How does an antibody hold a surface where acidic side chains, exposed backbone and small greasy patches lie side by side? That is the problem posed by this OB domain-containing protein, where any polar group stripped of water needs a new partner. The structures and binding effects that follow are all computed predictions, not measurements.

The target: MPDDLDSDMKQFKRAPAVEKKIKDINPEEDIRVRIIGSVIDKGAGSLLVDDGSGSGEIIVEDPDEFEVGDPVIVLARVLPLEDDYELRAEIIKKAKSFDINLYRLATERKDKET

The starting antibody Fv: VH: EVQLQQSGAELVKPGSSVKISCKTSGDSFNNLIFNWVKQSHGKSLEWIGNINLRMDTVRYNQKFKGKATLTVDKSSSTAYIQLNSLTSEDSAVYYCARQRFPNYGGGRTSPLYWGQGTTLTVSS VL: DIVMTQSPASLSASVGDTVTITCRASEFIDDKLTWYQQKQGGSPQLLVYAASKLEDAVPSRFSGSGSGTQFSLKINRLQPEDFGTYYCQHNSILSSAFGGGTKLEIK

Here is the predicted structure of the unmutated complex.
Amino acid sequence: MPDDLDSDMKQFKRAPAVEKKIKDINPEEDIRVRIIGSVIDKGAGSLLVDDGSGSGEIIVEDPDEFEVGDPVIVLARVLPLEDDYELRAEIIKKAKSFDINLYRLATERKDKET
Amino acid sequence: EVQLQQSGAELVKPGSSVKISCKTSGDSFNNLIFNWVKQSHGKSLEWIGNINLRMDTVRYNQKFKGKATLTVDKSSSTAYIQLNSLTSEDSAVYYCARQRFPNYGGGRTSPLYWGQGTTLTVSS
Amino acid sequence: DIVMTQSPASLSASVGDTVTITCRASEFIDDKLTWYQQKQGGSPQLLVYAASKLEDAVPSRFSGSGSGTQFSLKINRLQPEDFGTYYCQHNSILSSAFGGGTKLEIK
């Protein structure tokens, strides 16, 4: 049990982040979210990330660490704005491309529920 | 009424350059992505590239690198494509097509909305 | 680069027929596929986006389906105004690619 808390699991278990599809983020309820997707564009201080459900601009400290096409896991803070909201990355990590594709396939079952 | 207004037809000589404009309303200009598409007579649509005004990025289809240059003028809400070193193979209809920046919830699959097209004829 | 393979290249059908046009992506593209109709002398007009979502004012006899790499556009009860050329498109903002088109002609 203590060893599970060292590096990889400690951040995810202790952070009050909720895994969300970008389309489902609600700035009135969500404070911190976990997003799994791919980088599809880079700005001067941000990345555009697509998780299959939608795309969102995420403010990051060092966007130059990432390239377009990189699979990523993002822990972001949801910051309400007057008309919209802003996602600011607290943690962003590259992920294996296989995991992203498998994750997307597993979540594409939403059409069968409607 | 067309939401995108492209400049008129061009008849030009080989070796010259041309600049085609695409004007839209300015209310949300900085949240738009402008795509440019070539359609040669009787052929399919070819994506040339896009310019993302939110991220300040430009992307090109590799086939058109060096041929096309995409720019914008924010003060006039106008996007441009410049085509250089023209040959008869550049004769085509050129479309601008806009989409909204794909922000949260609604942006995943933002559709393209097209201008009326600009016919370019490169004639010797 | 992603290649879109669209078939058939041309199709003749009668008013009242049901026709299906297919599009295959060379890579997984989720549901990032759009269908357009282009009538002669006009610009492409949006029919279906996100593989299966119908654009406003498009008749319900049009339907899109598929995900991943295999996609279809179906036109039920073909009407005279439906002939023209149909294109599929993959658009990820990173890049875009069009299918070769399907010319739909009325017998």

Numbering is sequential along each chain. Antibody residues are marked VH or VL, and unmarked residues belong to the target. Each trial is compared with the parent, the best design so far.

## Trial 1: VH 54 and 104

Would VH arginine 54 to tyrosine, with VH tyrosine 104 to arginine, strengthen the antibody's grip? No, the predicted grip is far weaker. In the parent, VH Arg54 in CDR-H2 forms a salt bridge with Glu57, while VH Tyr104 in CDR-H3 rests against Gly56, Asp84, Tyr85 and Leu87. The variant has no reliable pose, and neither mutation can be blamed alone.

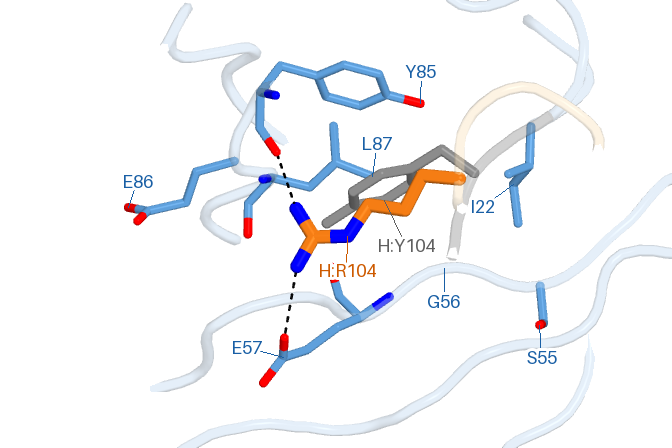
VH tyrosine 104 to arginine near Glu57, Tyr85 and Leu87, with the old side chain gray, the new one orange and target residues blue. Here and below, any dashes link polar atoms that lie close in one sampled model; the text counts only contacts that most of the models share.

## Trial 2: VH 103

Does VH asparagine 103 to histidine reduce affinity? Yes, predicted affinity falls sharply. VH Asn103 only grazes Ser55, Gly56 and Glu57, yet with histidine the model cannot place the antibody convincingly. Such light contacts don't explain the loss.

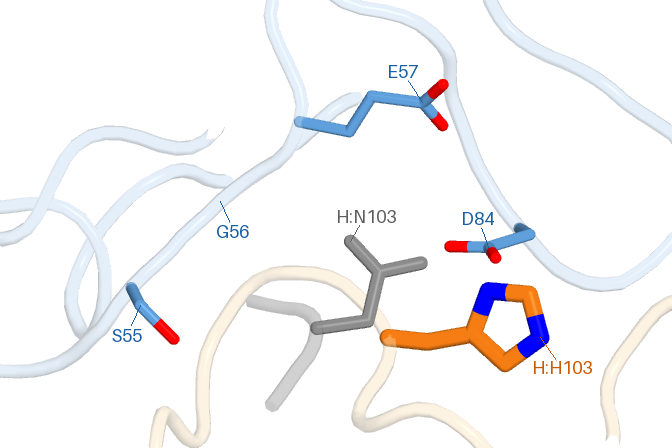
VH asparagine 103 to histidine beside Ser55, Gly56 and Glu57.

## Trial 3: VH 54 and VL 94

Is VH arginine 54 to isoleucine, with VL leucine 94 to histidine, neutral for binding? No, it is predicted to be very detrimental. The pair removes the charge facing Glu57 and puts a polar ring where VL Leu94, in CDR-L3, meets hydrophobic Ile40 and Val68. No dependable pose emerges, and either change could be responsible.

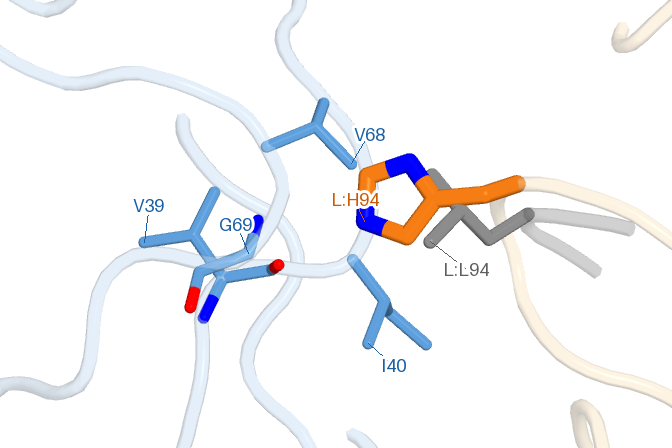
VL leucine 94 to histidine near Ile40 and Val68, with the variant overlaid on the parent's pose.

## Trial 4: VH 57 and VL 92

Would VH threonine 57 to glutamine, with VL serine 92 to aspartate, tighten the hold? Yes, predicted binding strengthens. VH Thr57 hydrogen-bonds to Asp41, whereas the longer glutamine reaches the backbone of Lys42. Neither residue at VL 92 makes steady contact.

Elsewhere, VH Arg108 gains a salt bridge with Asp50, and VL Asp30 escapes the like charge of Glu108. Credit can't be divided between the mutations, and both enter the parent.

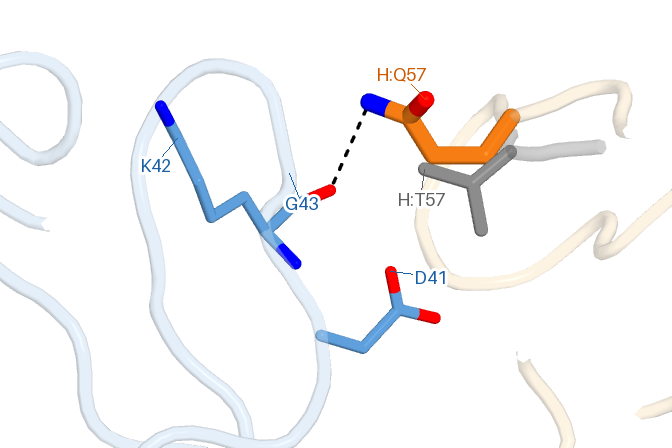
VH threonine 57 to glutamine beside Asp41 and Lys42.

## Trial 5: VH 55

Does VH methionine 55 to glycine lower affinity? Yes, the model predicts a large drop. VH Met55 nestles against Asp41, Lys42, Gly43 and Leu47, and with glycine the pose becomes uncertain. The flexible, nonpolar side chain probably anchors CDR-H2 by filling space that glycine leaves empty.

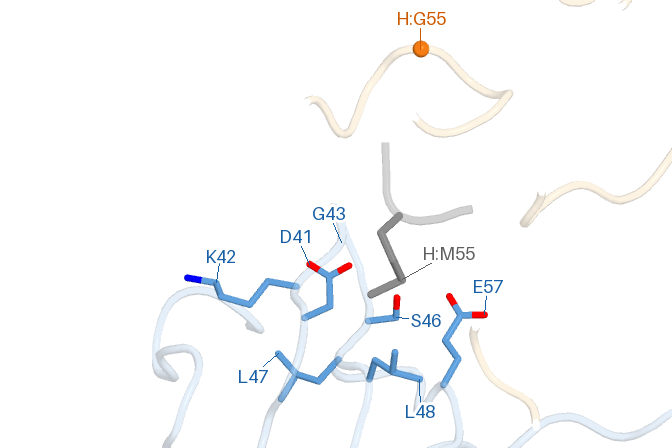
VH methionine 55 to glycine near Lys42, Gly43 and Leu47, with the variant overlaid on the parent's pose.

## Trial 6: VH 59

Is VH arginine 59 to tyrosine a neutral change? No, it harms predicted binding. The salt bridge with Asp41 gives way to a hydrogen bond and packing. The pose shifts, and although CDR-H3 gains contacts, VH Met55 leaves Gly43 and Leu47. Asp41 seems to prefer a charged partner here.

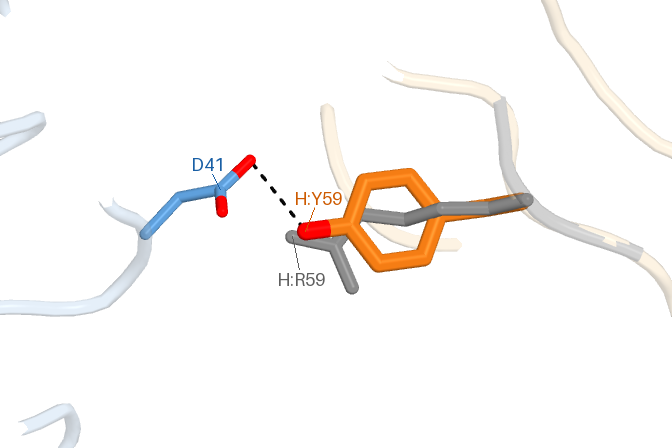
VH arginine 59 to tyrosine at Asp41, with the parent overlaid on the new pose.

## Trial 7: VH 102

Would VH proline 102 to serine strengthen the grip? Yes, the modelled grip improves. Proline bonds to Ser55 through its backbone, while serine hydrogen-bonds to Asp84 in a shifted pose. VH Arg54 gains a salt bridge to Asp84, and VH Met55 a backbone bond with Ala44, though VH Asn52 releases Asp41.

Removing proline's rigid ring plausibly lets the loop settle differently. This variant becomes the parent.

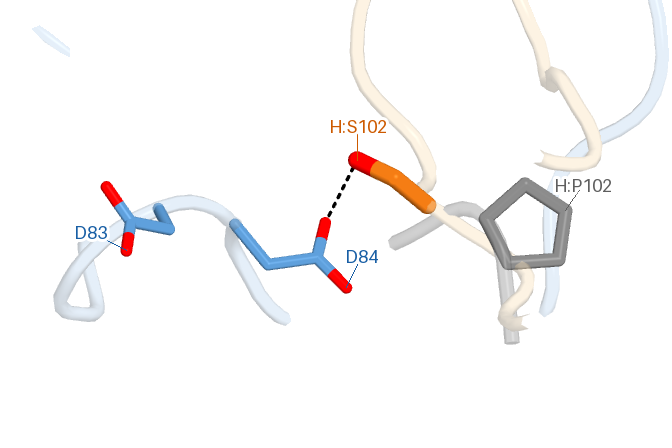
VH proline 102 to serine near Asp83 and Asp84, with the previous parent overlaid on the new pose.

## Trial 8: VH 104

Does VH tyrosine 104 to tryptophan reduce affinity? No, predicted affinity stays about the same. In the new pose, tyrosine lies against Pro27, Asp83, Asp84 and Tyr85. Tryptophan keeps all but Asp83, so a larger ring appears to add nothing. The parent stays.

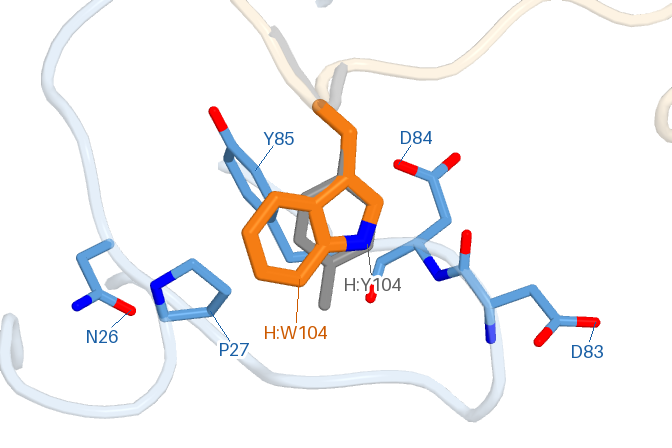
VH tyrosine 104 to tryptophan near Pro27, Asp84 and Tyr85.

## Trial 9: VH 103

Is VH asparagine 103 to leucine neutral? Yes, by prediction it is roughly neutral, and the parent stands. Asparagine now hydrogen-bonds to the backbone of Glu57 and Tyr85. Leucine gives that up but packs against Gly56, Tyr85, Glu86 and Leu87, keeping its own backbone bonds to Asp84 and Tyr85. Packing apparently compensates for the lost amide.

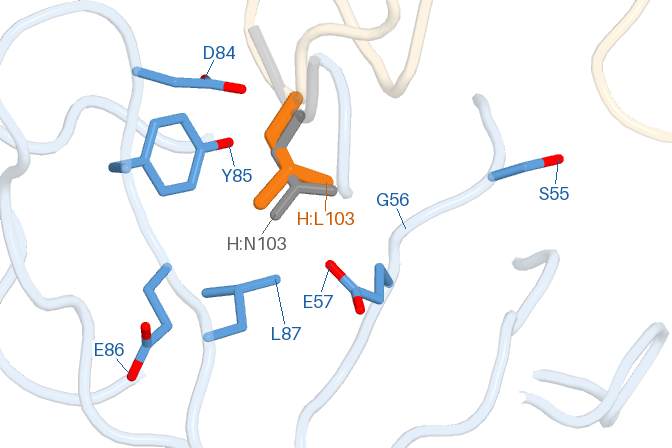
VH asparagine 103 to leucine among Gly56, Glu57, Tyr85 and Leu87.

## Trial 10: VH 104

Would VH tyrosine 104 to phenylalanine improve the hold? No, predicted binding stays roughly where it was, so tyrosine remains. Phenylalanine touches the same Pro27, Asp83, Asp84 and Tyr85, suggesting that the hydroxyl contributes little.

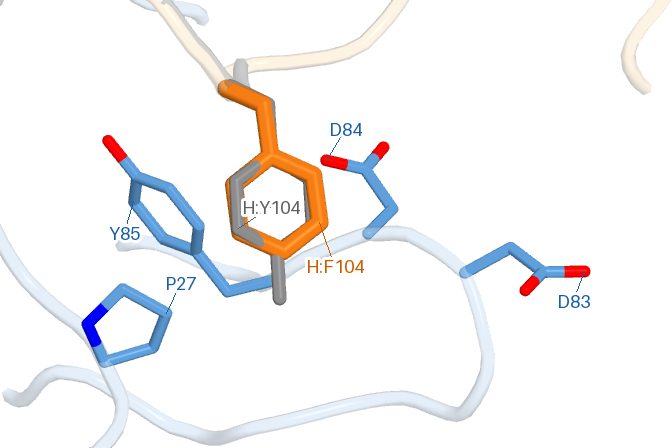
VH tyrosine 104 to phenylalanine near Pro27, Asp83, Asp84 and Tyr85.

## Trial 11: VH 56 and 102

Does VH aspartate 56 to lysine, with VH serine 102 to threonine, cost affinity? No, computed affinity is essentially unchanged. Lysine packs against Ala44, which aspartate only brushes, while threonine trades serine's hydrogen bond to Asp84 for packing. The effects may be small or may cancel, and neither mutation is kept.

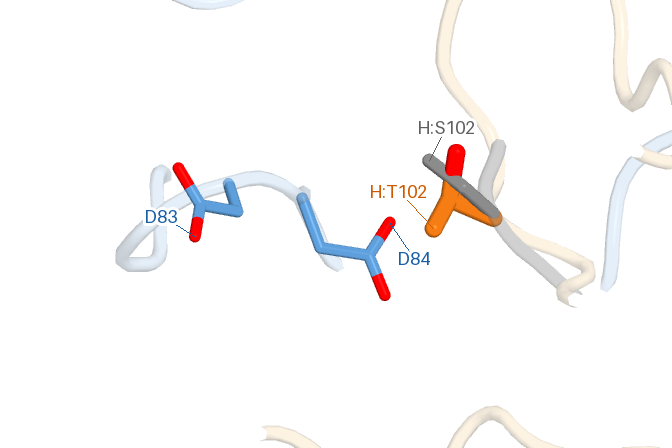
VH serine 102 to threonine beside Asp83 and Asp84.

## Trial 12: VH 103

Is VH asparagine 103 to lysine neutral for binding? No, the prediction is far worse, with no trustworthy pose. Asparagine sits against the backbone of Glu57 and Tyr85. Since leucine is tolerated and histidine fared badly earlier, this spot may need a compact, uncharged side chain without a ring, despite the nearby acids.

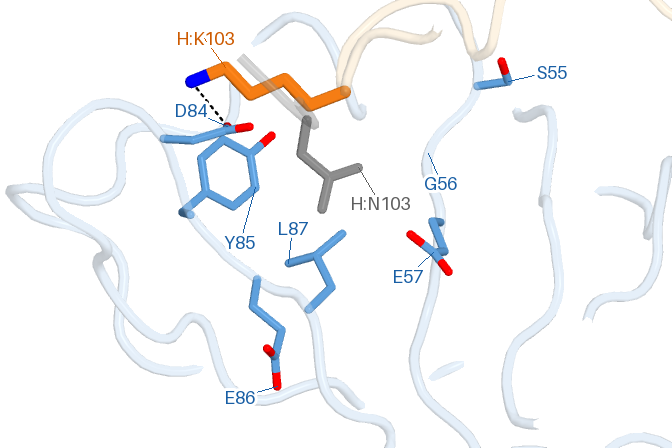
VH asparagine 103 to lysine near Glu57, Asp84 and Tyr85.

## Trial 13: VH 56 and VL 94

Would VH aspartate 56 to leucine, with VL leucine 94 to tyrosine, strengthen the grip? No, the predicted grip weakens. The new leucine presses on Ala44, previously just grazed, and tyrosine meets Ile40 and Asp41 as VL Leu94 does. VH Gln57 loses its packing on Lys42, but these modest changes don't clearly account for the decline.

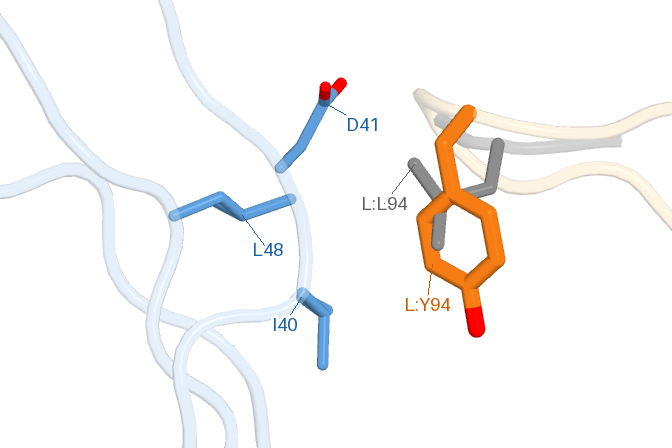
VL leucine 94 to tyrosine near Ile40, Asp41 and Leu48.

## Trial 14: VH 104

Does VH tyrosine 104 to serine reduce affinity? No, the model leaves it about level, and the parent is retained. Serine loses the ring's contact with Pro27 but hydrogen-bonds to Asp84 and the backbone of Asp83, while VH Met55 loses its bond to Ala44. An aromatic ring seems optional in this pose.

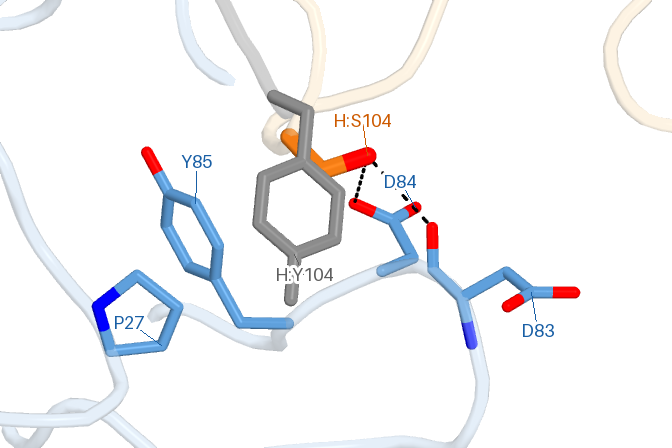
VH tyrosine 104 to serine near Pro27, Asp83 and Asp84.

## Trial 15: VH 104

Is VH tyrosine 104 to arginine, on its own, neutral? No, it is predicted to be beneficial, and it joins the parent. Arginine keeps tyrosine's packing on Asp83, Asp84 and Tyr85, and adds a salt bridge with Glu28 and hydrogen bonds to the backbone of Leu81 and Asp84. Its reach and charge probably supply what the rings and serine cannot.

The same mutation was part of trial 1's large predicted loss, but there VH Arg54 was replaced too and the parent sat differently. Either could explain the contrast.

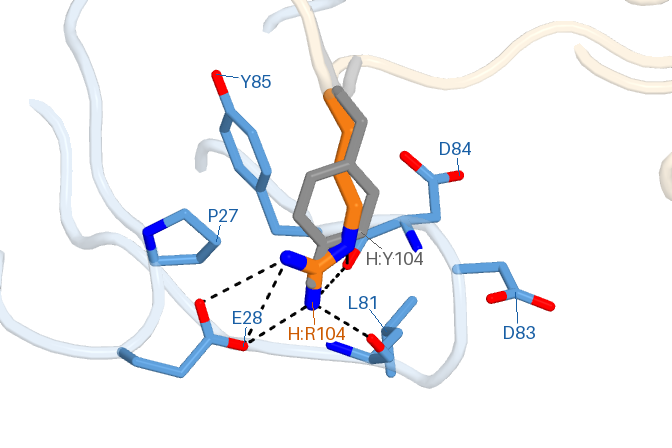
VH tyrosine 104 to arginine near Glu28, Leu81, Asp84 and Tyr85.

## Trial 16: VH 107

Would VH glycine 107 to glutamine strengthen binding? No, predicted binding weakens. Both residues merely skim Ser55, but VH Ser102 loses contacts with Asp83 and Asp84, and VH Met55 its bond to Ala44, despite some gains elsewhere. Glycine may allow a loop shape that glutamine disfavors.

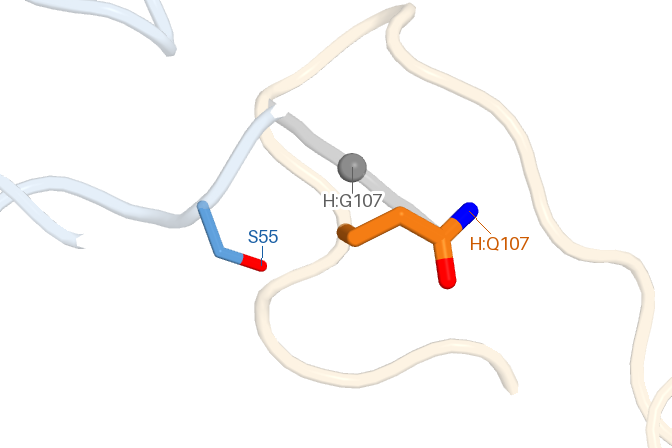
VH glycine 107 to glutamine beside Ser55.

## What the target wants

The best design comes from trial 15 and carries VH Gln57, VH Ser102, VH Arg104 and VL Asp92. Its interface is modelled with confidence, and its predicted binding is far better than the starting antibody's.

Its sequence: VH: EVQLQQSGAELVKPGSSVKISCKTSGDSFNNLIFNWVKQSHGKSLEWIGNINLRMDQVRYNQKFKGKATLTVDKSSSTAYIQLNSLTSEDSAVYYCARQRFSNRGGGRTSPLYWGQGTTLTVSS VL: DIVMTQSPASLSASVGDTVTITCRASEFIDDKLTWYQQKQGGSPQLLVYAASKLEDAVPSRFSGSGSGTQFSLKINRLQPEDFGTYYCQHNDILSSAFGGGTKLEIK

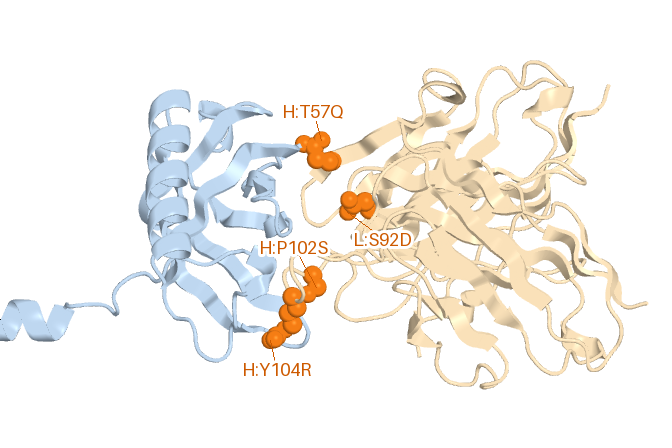
The final complex, with the target pale blue, the antibody pale orange and side chains that differ from the start as orange spheres.

The predictions favor arginines placed to meet particular acids: VH 59 at Asp41, VH 104 at Glu28 and, though never tested alone, VH 54 at Glu57 and Asp84. They favor methionine's nonpolar bulk at VH 55, against Leu47 and Leu48. Glutamine at VH 57, which arrived together with VL Asp92, reaches the backbone of Lys42.

In CDR-H3, they favor a small hydroxyl side chain at VH 102 beside Asp84, asparagine or leucine at VH 103, and glycine at VH 107. They argue against glycine at VH 55, tyrosine at VH 59, and histidine or lysine at VH 103. Leucine is the cautious choice at VL 94, where replacements fared worse but only in pairs. Even on this acidic surface, positive charge appears to help only where it fits.